The target was the Gp6-like head-tail connector protein from Nitrobacteraceae.

Target sequence: MAETHSSEELINKAAAILGKYVPGEALGDVEHATIDRCIDDVIAEINKIVAIFDRNEIPNLVFETMARLVAIYAAAEFSNQPLDLMAVQQHEQRLRYLIAQTPTYEVLAVNYF

Starting minibinder sequence: SEKEILKAMIAYYRAVLSSLNKIADALEREGSEEAKKLIKITEDFIEEVNKMYREVIKLLKEQ

Predicted starting complex, target first:
Amino acid sequence: MAETHSSEELINKAAAILGKYVPGEALGDVEHATIDRCIDDVIAEINKIVAIFDRNEIPNLVFETMARLVAIYAAAEFSNQPLDLMAVQQHEQRLRYLIAQTPTYEVLAVNYF
Amino acid sequence: SEKEILKAMIAYYRAVLSSLNKIADALEREGSEEAKKLIKITEDFIEEVNKMYREVIKLLKEQ
């Protein structure tokens, strides 16, 4: 059973990481829109590691790491500061590790005759 | 059948992506100037494989 998360769940998680999420209160429209735009930037950036097919069906395996990346991108937008490339690289390394842990022996079981 | 072939391709691409990311991870830990060049080549390759993987997933969903 593949668990996925919506883009709204991702926005809320990123907002929580940024300290902007209060349960039961809606994010301001500008804050929501800013974080929402950053999702697309993160998806494009991580395509060198993993493809996200539908921004509304984010695999559970990568959800937390993606939320942290979105928070980093959004923080740069909110502060009008350059993107924290060191933080991005740190989380990309985590993401690569997660993808690298996928078992490969299933391919070896496939008959290639 | 076409659906069985697509599922086999998905399994193959997932294994390839896992292996390539393992290589990239190892190169990052190596940290030499040569390793940095190889990381970029590896990441470009991953991106191309992900394009193909995305198309296979799209075709399978259309089944």

All structures and binding effects described here came from prediction, not measurement.

Trial 1 substituted R to F at position 54, in the binder's second helix. The starting design had no reliable placement on the target, so R54 had no assignable contacts. The predicted effect on binding was neutral. The variant could not be placed reliably either, and the starting design remained the incumbent, the best design so far.

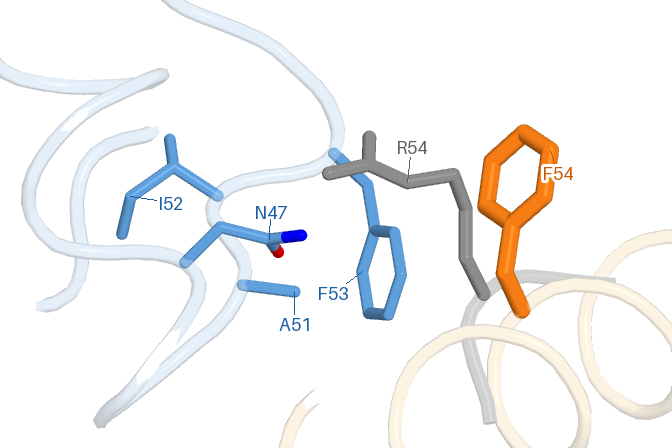
R to F at position 54, with the old side chain in gray, the new one in orange, and target residues N47, A51, I52 and F53 in blue. Dashes in these pictures mark polar contacts in a single prediction; only those that persist from model to model count as bonds in the text.

Trial 2 substituted E to Y at position 28, in the first helix, where the contacts of E28 were likewise undefined. The substitution was computed to be neutral for binding. Y28 lay against target Q93, but that contact brought no evident advantage, and the substitution was not kept.

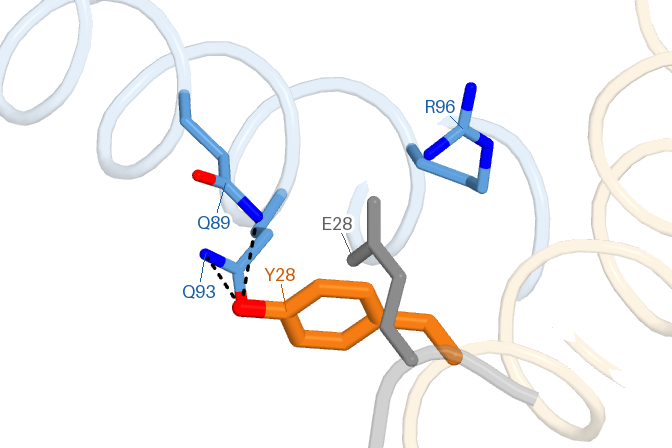
E to Y at position 28, with target Q89, Q93 and R96.

Trial 3 substituted D to I at position 25, another first-helix site without defined partners. This greatly improved predicted binding, and the variant became the incumbent. I25 packed against target R96. Isoleucine probably suited the hydrocarbon stretch of the arginine side chain, and it may also have steadied the helix, which aspartate tends to disfavor.

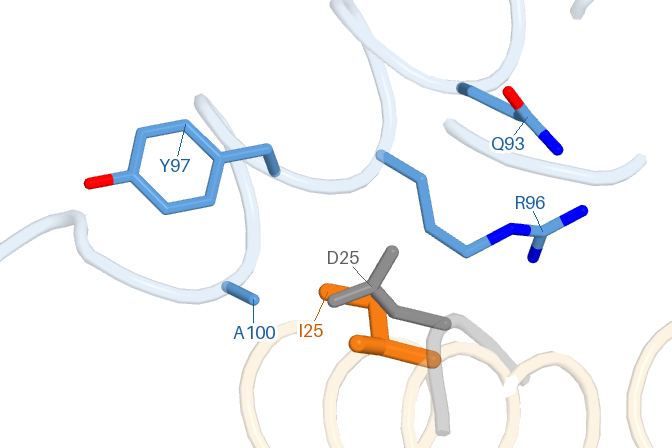
D to I at position 25, with target Q93, R96, Y97 and A100.

Trial 4 substituted E to F at position 43, in the second helix. E43 rested against target K48 and formed a salt bridge with target R96. Relative to the incumbent, modelled binding deteriorated sharply. The variant no longer had a dependable placement, suggesting that an uncharged ring could not replace a carboxylate beside these basic residues.

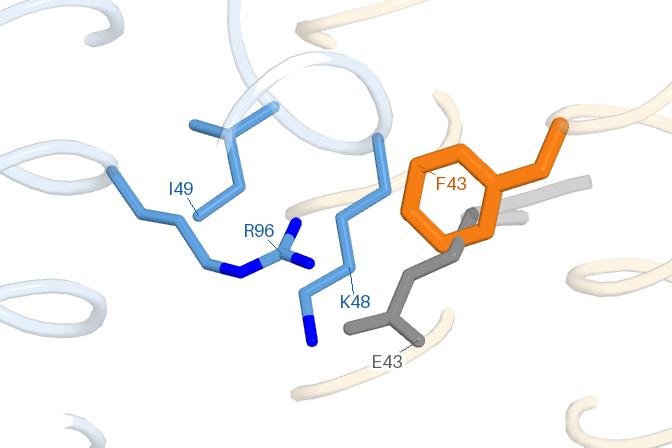
E to F at position 43, with target K48, I49 and R96.

Trial 5 substituted I to Y at position 46, where the second-helix isoleucine nestled against target K48 and I49. The target was predicted to find this variant a far looser partner. No trustworthy arrangement of the complex emerged. Tyrosine was probably too bulky for the space that isoleucine filled.

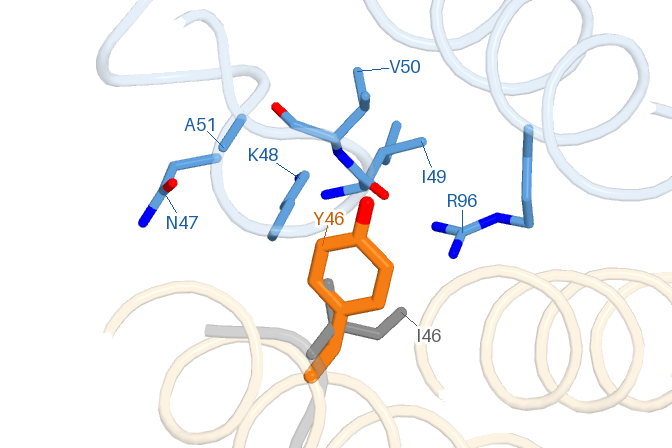
I to Y at position 46, overlaid on the incumbent's pose, with target K48, I49, V50 and R96.

Trial 6 substituted R to L at position 54. In the incumbent, R54 lay against target F53. Predicted recognition of the target was better, and the leucine was carried forward with I25. L54 touched target A51 as well as F53, while binder K61 gained contact with target F53 and binder Y53 lost it. A nonpolar side chain plausibly suited this hydrophobic patch. Phenylalanine had not helped in trial 1, but it had been tested in a binder that lacked I25 and had no settled placement.

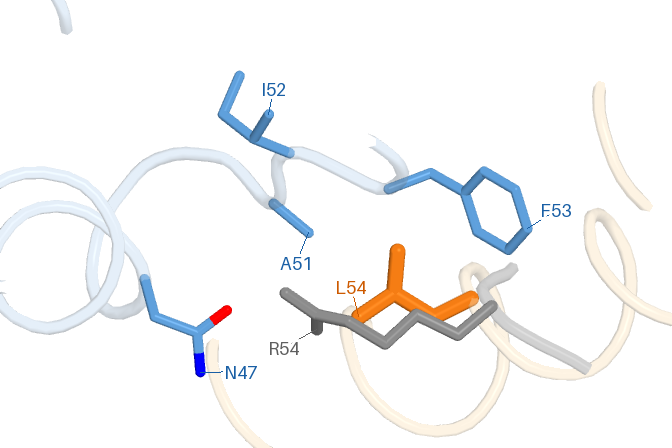
R to L at position 54, with target N47, A51, I52 and F53.

Trial 7 substituted R to Y at position 14, in the first helix, where R14 made no consistent contact with the target. The computed effect on binding was neutral, and the incumbent stood. The binder shifted, with Y14 hydrogen-bonding to the backbone of target I99 and touching I99, T104 and V107. Binder S18 also bonded to that backbone, and binder N50 reached target V50. Additional contacts thus did not guarantee a better prediction.

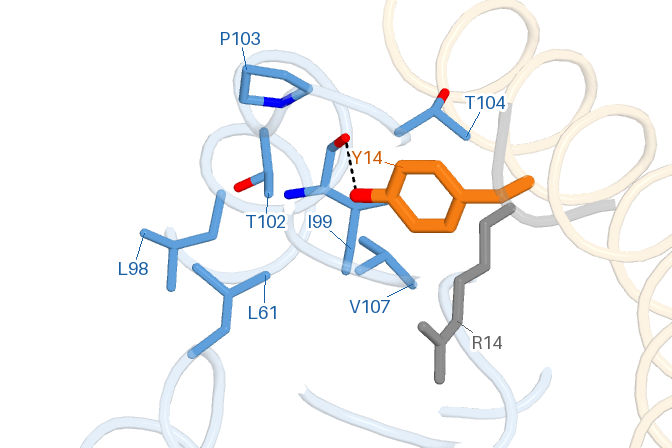
R to Y at position 14, with target I99, T104 and V107.

Trial 8 substituted A to P at position 15, where the first-helix alanine touched target V107. The substitution was predicted to be favorable for binding and joined I25 and L54 in the incumbent. The binder moved, bringing P15 against target P103. Binder Y13 gained a hydrogen bond to the backbone of target A51 and packing with F53, and binder R14 bonded to the backbone of target I99. Meanwhile, binder L54 and K61 parted from target A51 and F53, respectively. Proline usually disturbs a helix, so the benefit may have come from reseating the binder as a whole.

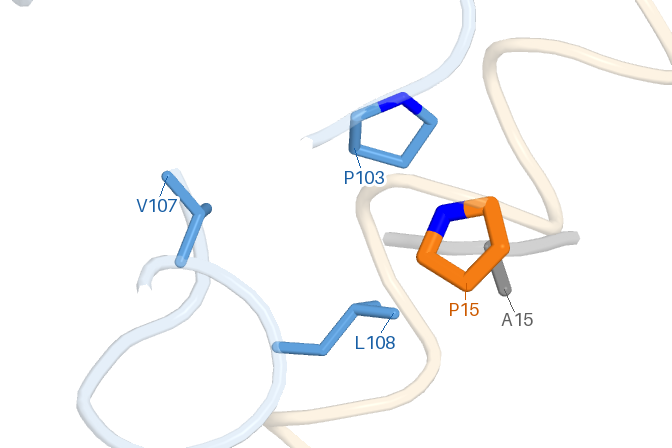
A to P at position 15, with target P103, V107 and L108.

Trial 9 substituted Y to W at position 13. Besides bonding to the backbone of target A51, Y13 sat among the target aromatics F53, Y112 and F113. The substitution greatly worsened predicted binding. W13 found no stable partner, the binder shifted, and binder R14 and P15 lost their contacts with target I99 and P103, respectively. The larger ring probably fitted poorly, and it lacked the tyrosine hydroxyl.

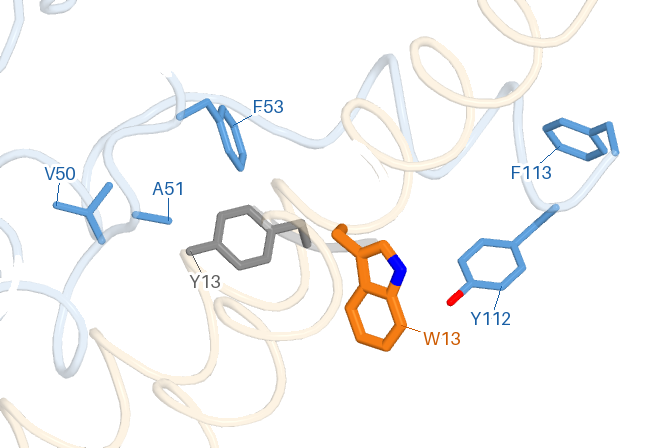
Y to W at position 13, with target A51, F53, Y112 and F113.

Trial 10 substituted R to L at position 14. R14 now hydrogen-bonded to the backbones of target I99 and Q101 and lay against I99, P103 and F113. Modelled binding persisted essentially unchanged, so arginine stayed. L14 touched target T102, binder S18 packed against and bonded to T102, and binder Y13 reached target V50. Binder P15 left target P103, and binder L17 left target V50 and I99. The gains apparently offset the losses.

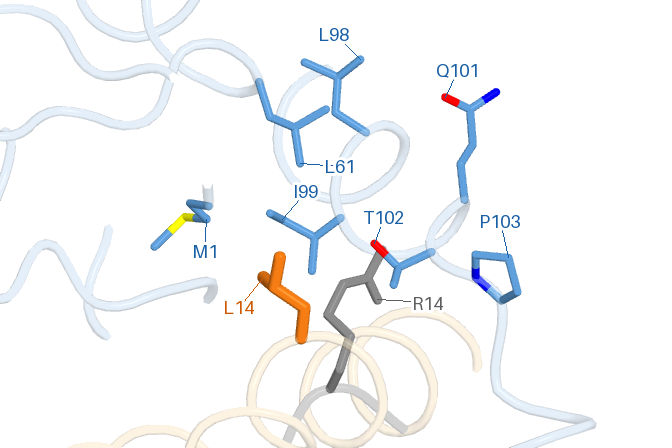
R to L at position 14, with target I99, Q101, T102 and P103.

Trial 11 substituted I to M at position 10, where the first-helix isoleucine met target Y112. The target was expected to find the variant a similar partner, and it was not retained. M10 had no persistent contact with the target, which suggested that packing from this position contributed little.

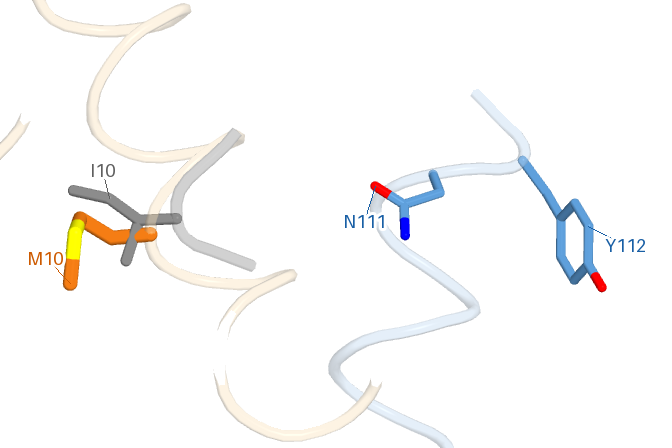
I to M at position 10, with target N111 and Y112.

Trial 12 substituted A to E at neighboring position 11, whose alanine only grazed target L108. Predicted recognition of the target was intact but no better, leaving the incumbent in place. E11 rested against target V110, and binder P15 lost touch with target P103. As in trial 10, that proline contact appeared dispensable.

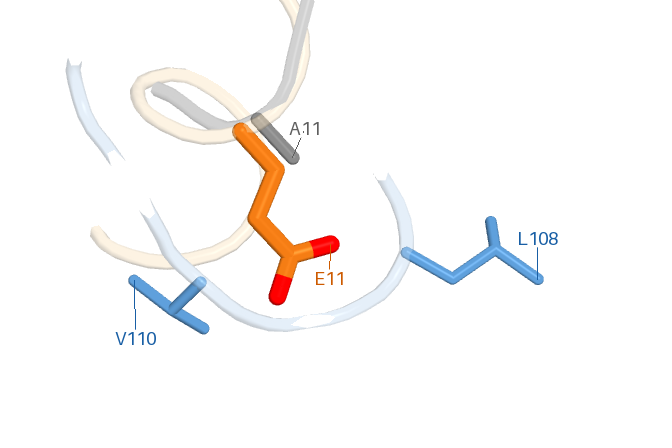
A to E at position 11, with target L108 and V110.

Trial 13 substituted S to T at position 18, in the first helix. S18 hydrogen-bonded to the backbones of target A100 and Q101 and fitted against A100 and P103. The predicted effect on binding was strongly negative. T18 kept only the packing with A100. The binder shifted, its L54 reaching target A51 while its R14 and P15 left target I99 and P103. The added methyl group probably kept the hydroxyl from approaching the target backbone.

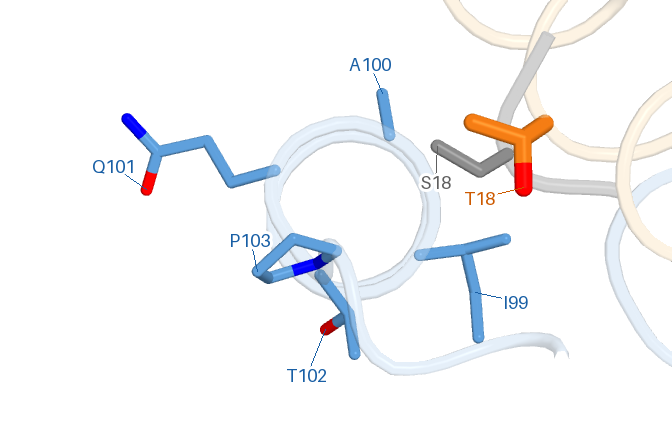
S to T at position 18, with target A100, Q101 and P103.

Trial 14 substituted I to Y at position 25, where I25 lay against target R96 and Y97. The substitution was computed to be highly unfavorable for binding. Y25 touched the same residues, but farther along the helix binder R14 and P15 lost target I99 and P103. The large ring may have disturbed the seating of the helix. Together with trial 3, this pointed to a preference for a nonpolar side chain of moderate size.

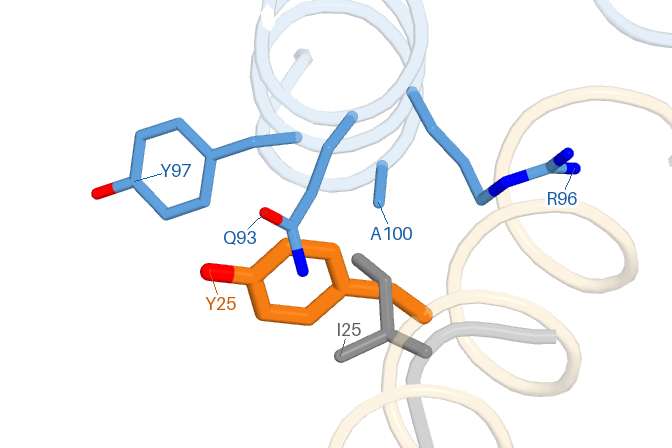
I to Y at position 25, with target Q93, R96, Y97 and A100.

Trial 15 substituted A to E at position 24, where the first-helix alanine abutted target R96. This worsened predicted binding. E24 kept the packing and added a salt bridge to R96, so the contacts alone did not explain the result. Binder E28 and E43 already paired with that arginine, and another carboxylate may have crowded like charges together.

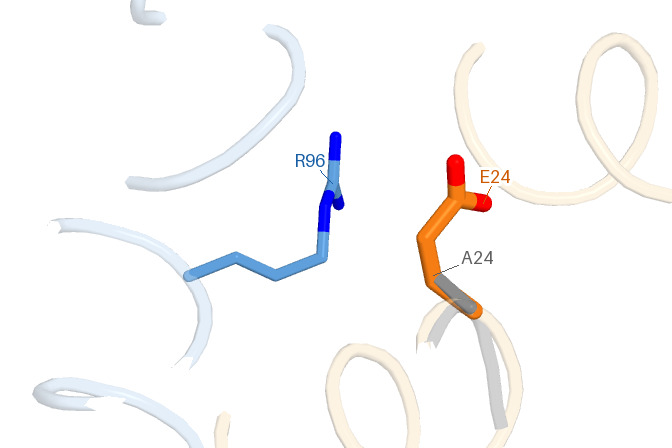
A to E at position 24, with target R96.

Trial 16 substituted I to V at position 46, shortening the side chain that met target K48 and I49. Relative to the incumbent, computed binding deteriorated greatly. V46 still touched both residues, although on the other helix binder R14 and P15 lost target I99 and P103. Since both the larger tyrosine and the smaller valine fared poorly, the site probably required a close steric fit.

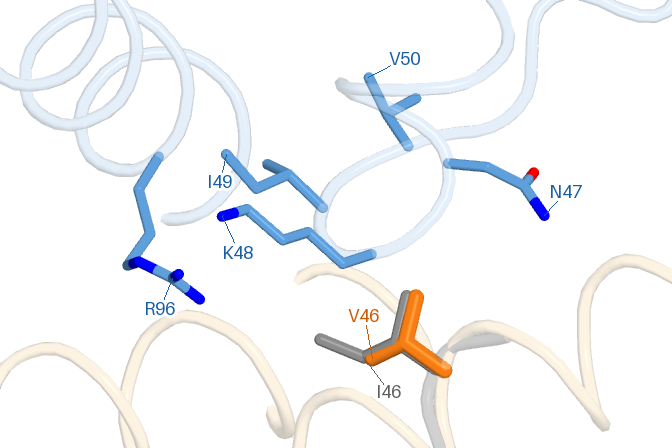
I to V at position 46, with target K48, I49, V50 and R96.

Trial 17 substituted N to R at position 21, in the first helix. N21 hydrogen-bonded to target R96 and the backbone of I49, and packed against R96, I99 and A100. The target was predicted to find this variant a much looser partner. The binder could no longer be positioned with confidence. Arginine was probably too long to reproduce those bonds, and it would have put a positive charge beside target R96.

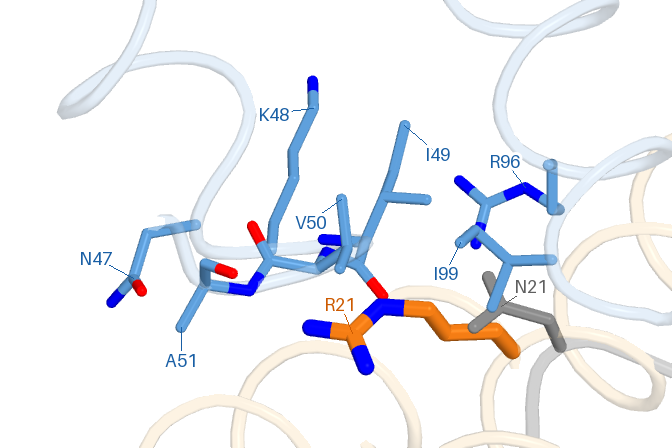
N to R at position 21, overlaid on the incumbent's pose, with target I49, R96 and I99.

Trial 18 substituted Y to M at position 13, replacing the tyrosine that bonded to the backbone of target A51 and touched F53, Y112 and F113. Predicted recognition of the target was far poorer. M13 made no lasting contact, and the binder moved. Its P15, N50 and L54 met target T104, V50 and A51, respectively, while its R14 and P15 left target I99 and P103. As with tryptophan, hydrophobicity alone seemed unable to replace the ring and hydroxyl of tyrosine.

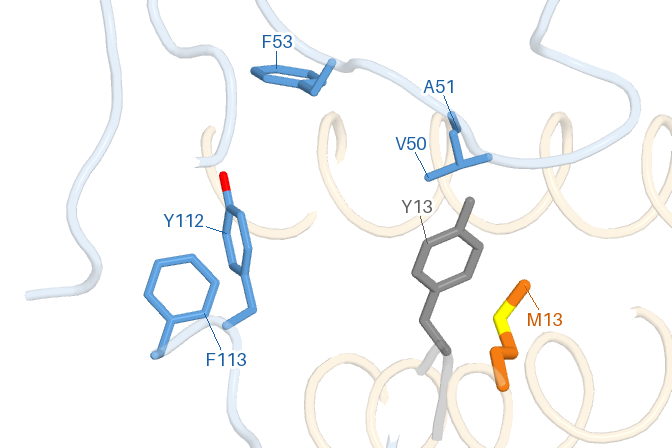
Y to M at position 13, with target A51, F53, Y112 and F113.

The best design overall was the incumbent from trial 8, which combined D to I at position 25, R to L at position 54 and A to P at position 15. It was predicted to bind far better than the starting design, with a confidently modelled interface.

Final sequence: SEKEILKAMIAYYRPVLSSLNKIAIALEREGSEEAKKLIKITEDFIEEVNKMYLEVIKLLKEQ

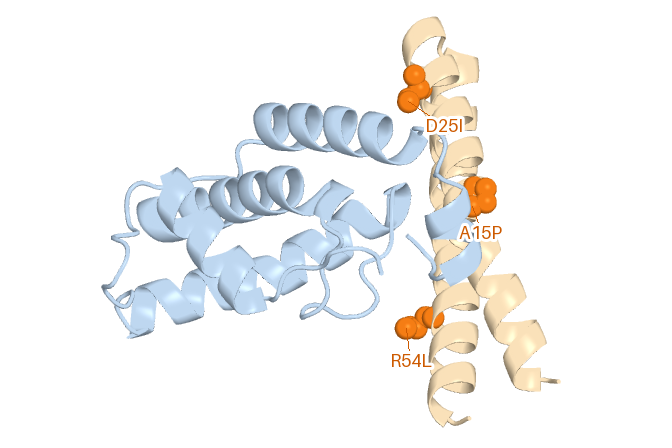
The whole final complex, with the target in pale blue, the binder in pale orange, and the side chains that differ from the start as orange spheres.

The predictions favored a binder that surrounded target R96 with complementary side chains: a medium-sized hydrophobe at position 25, alanine at 24, a hydrogen-bonding asparagine at 21 and an acidic residue at 43. They also favored isoleucine at 46 against target K48 and I49, serine at 18 against the backbone of target A100 and Q101, and tyrosine at 13 among the target's aromatic rings. Leucine at 54, beside target F53, and proline at 15 brought further gains, the latter perhaps by repositioning the binder. Binder positions 10, 11 and 14 tolerated the substitutions tried.

The predictions disfavored extra bulk at binder positions 13, 18, 25 and 46, arginine at 21, an aromatic ring in place of E43, and an additional acid at 24. They also disfavored removing the ring at 13 or trimming the side chain at 46. At the closely fitted sites, even conservative substitutions were costly, and the shape of a side chain appeared to matter more than the addition of contacts.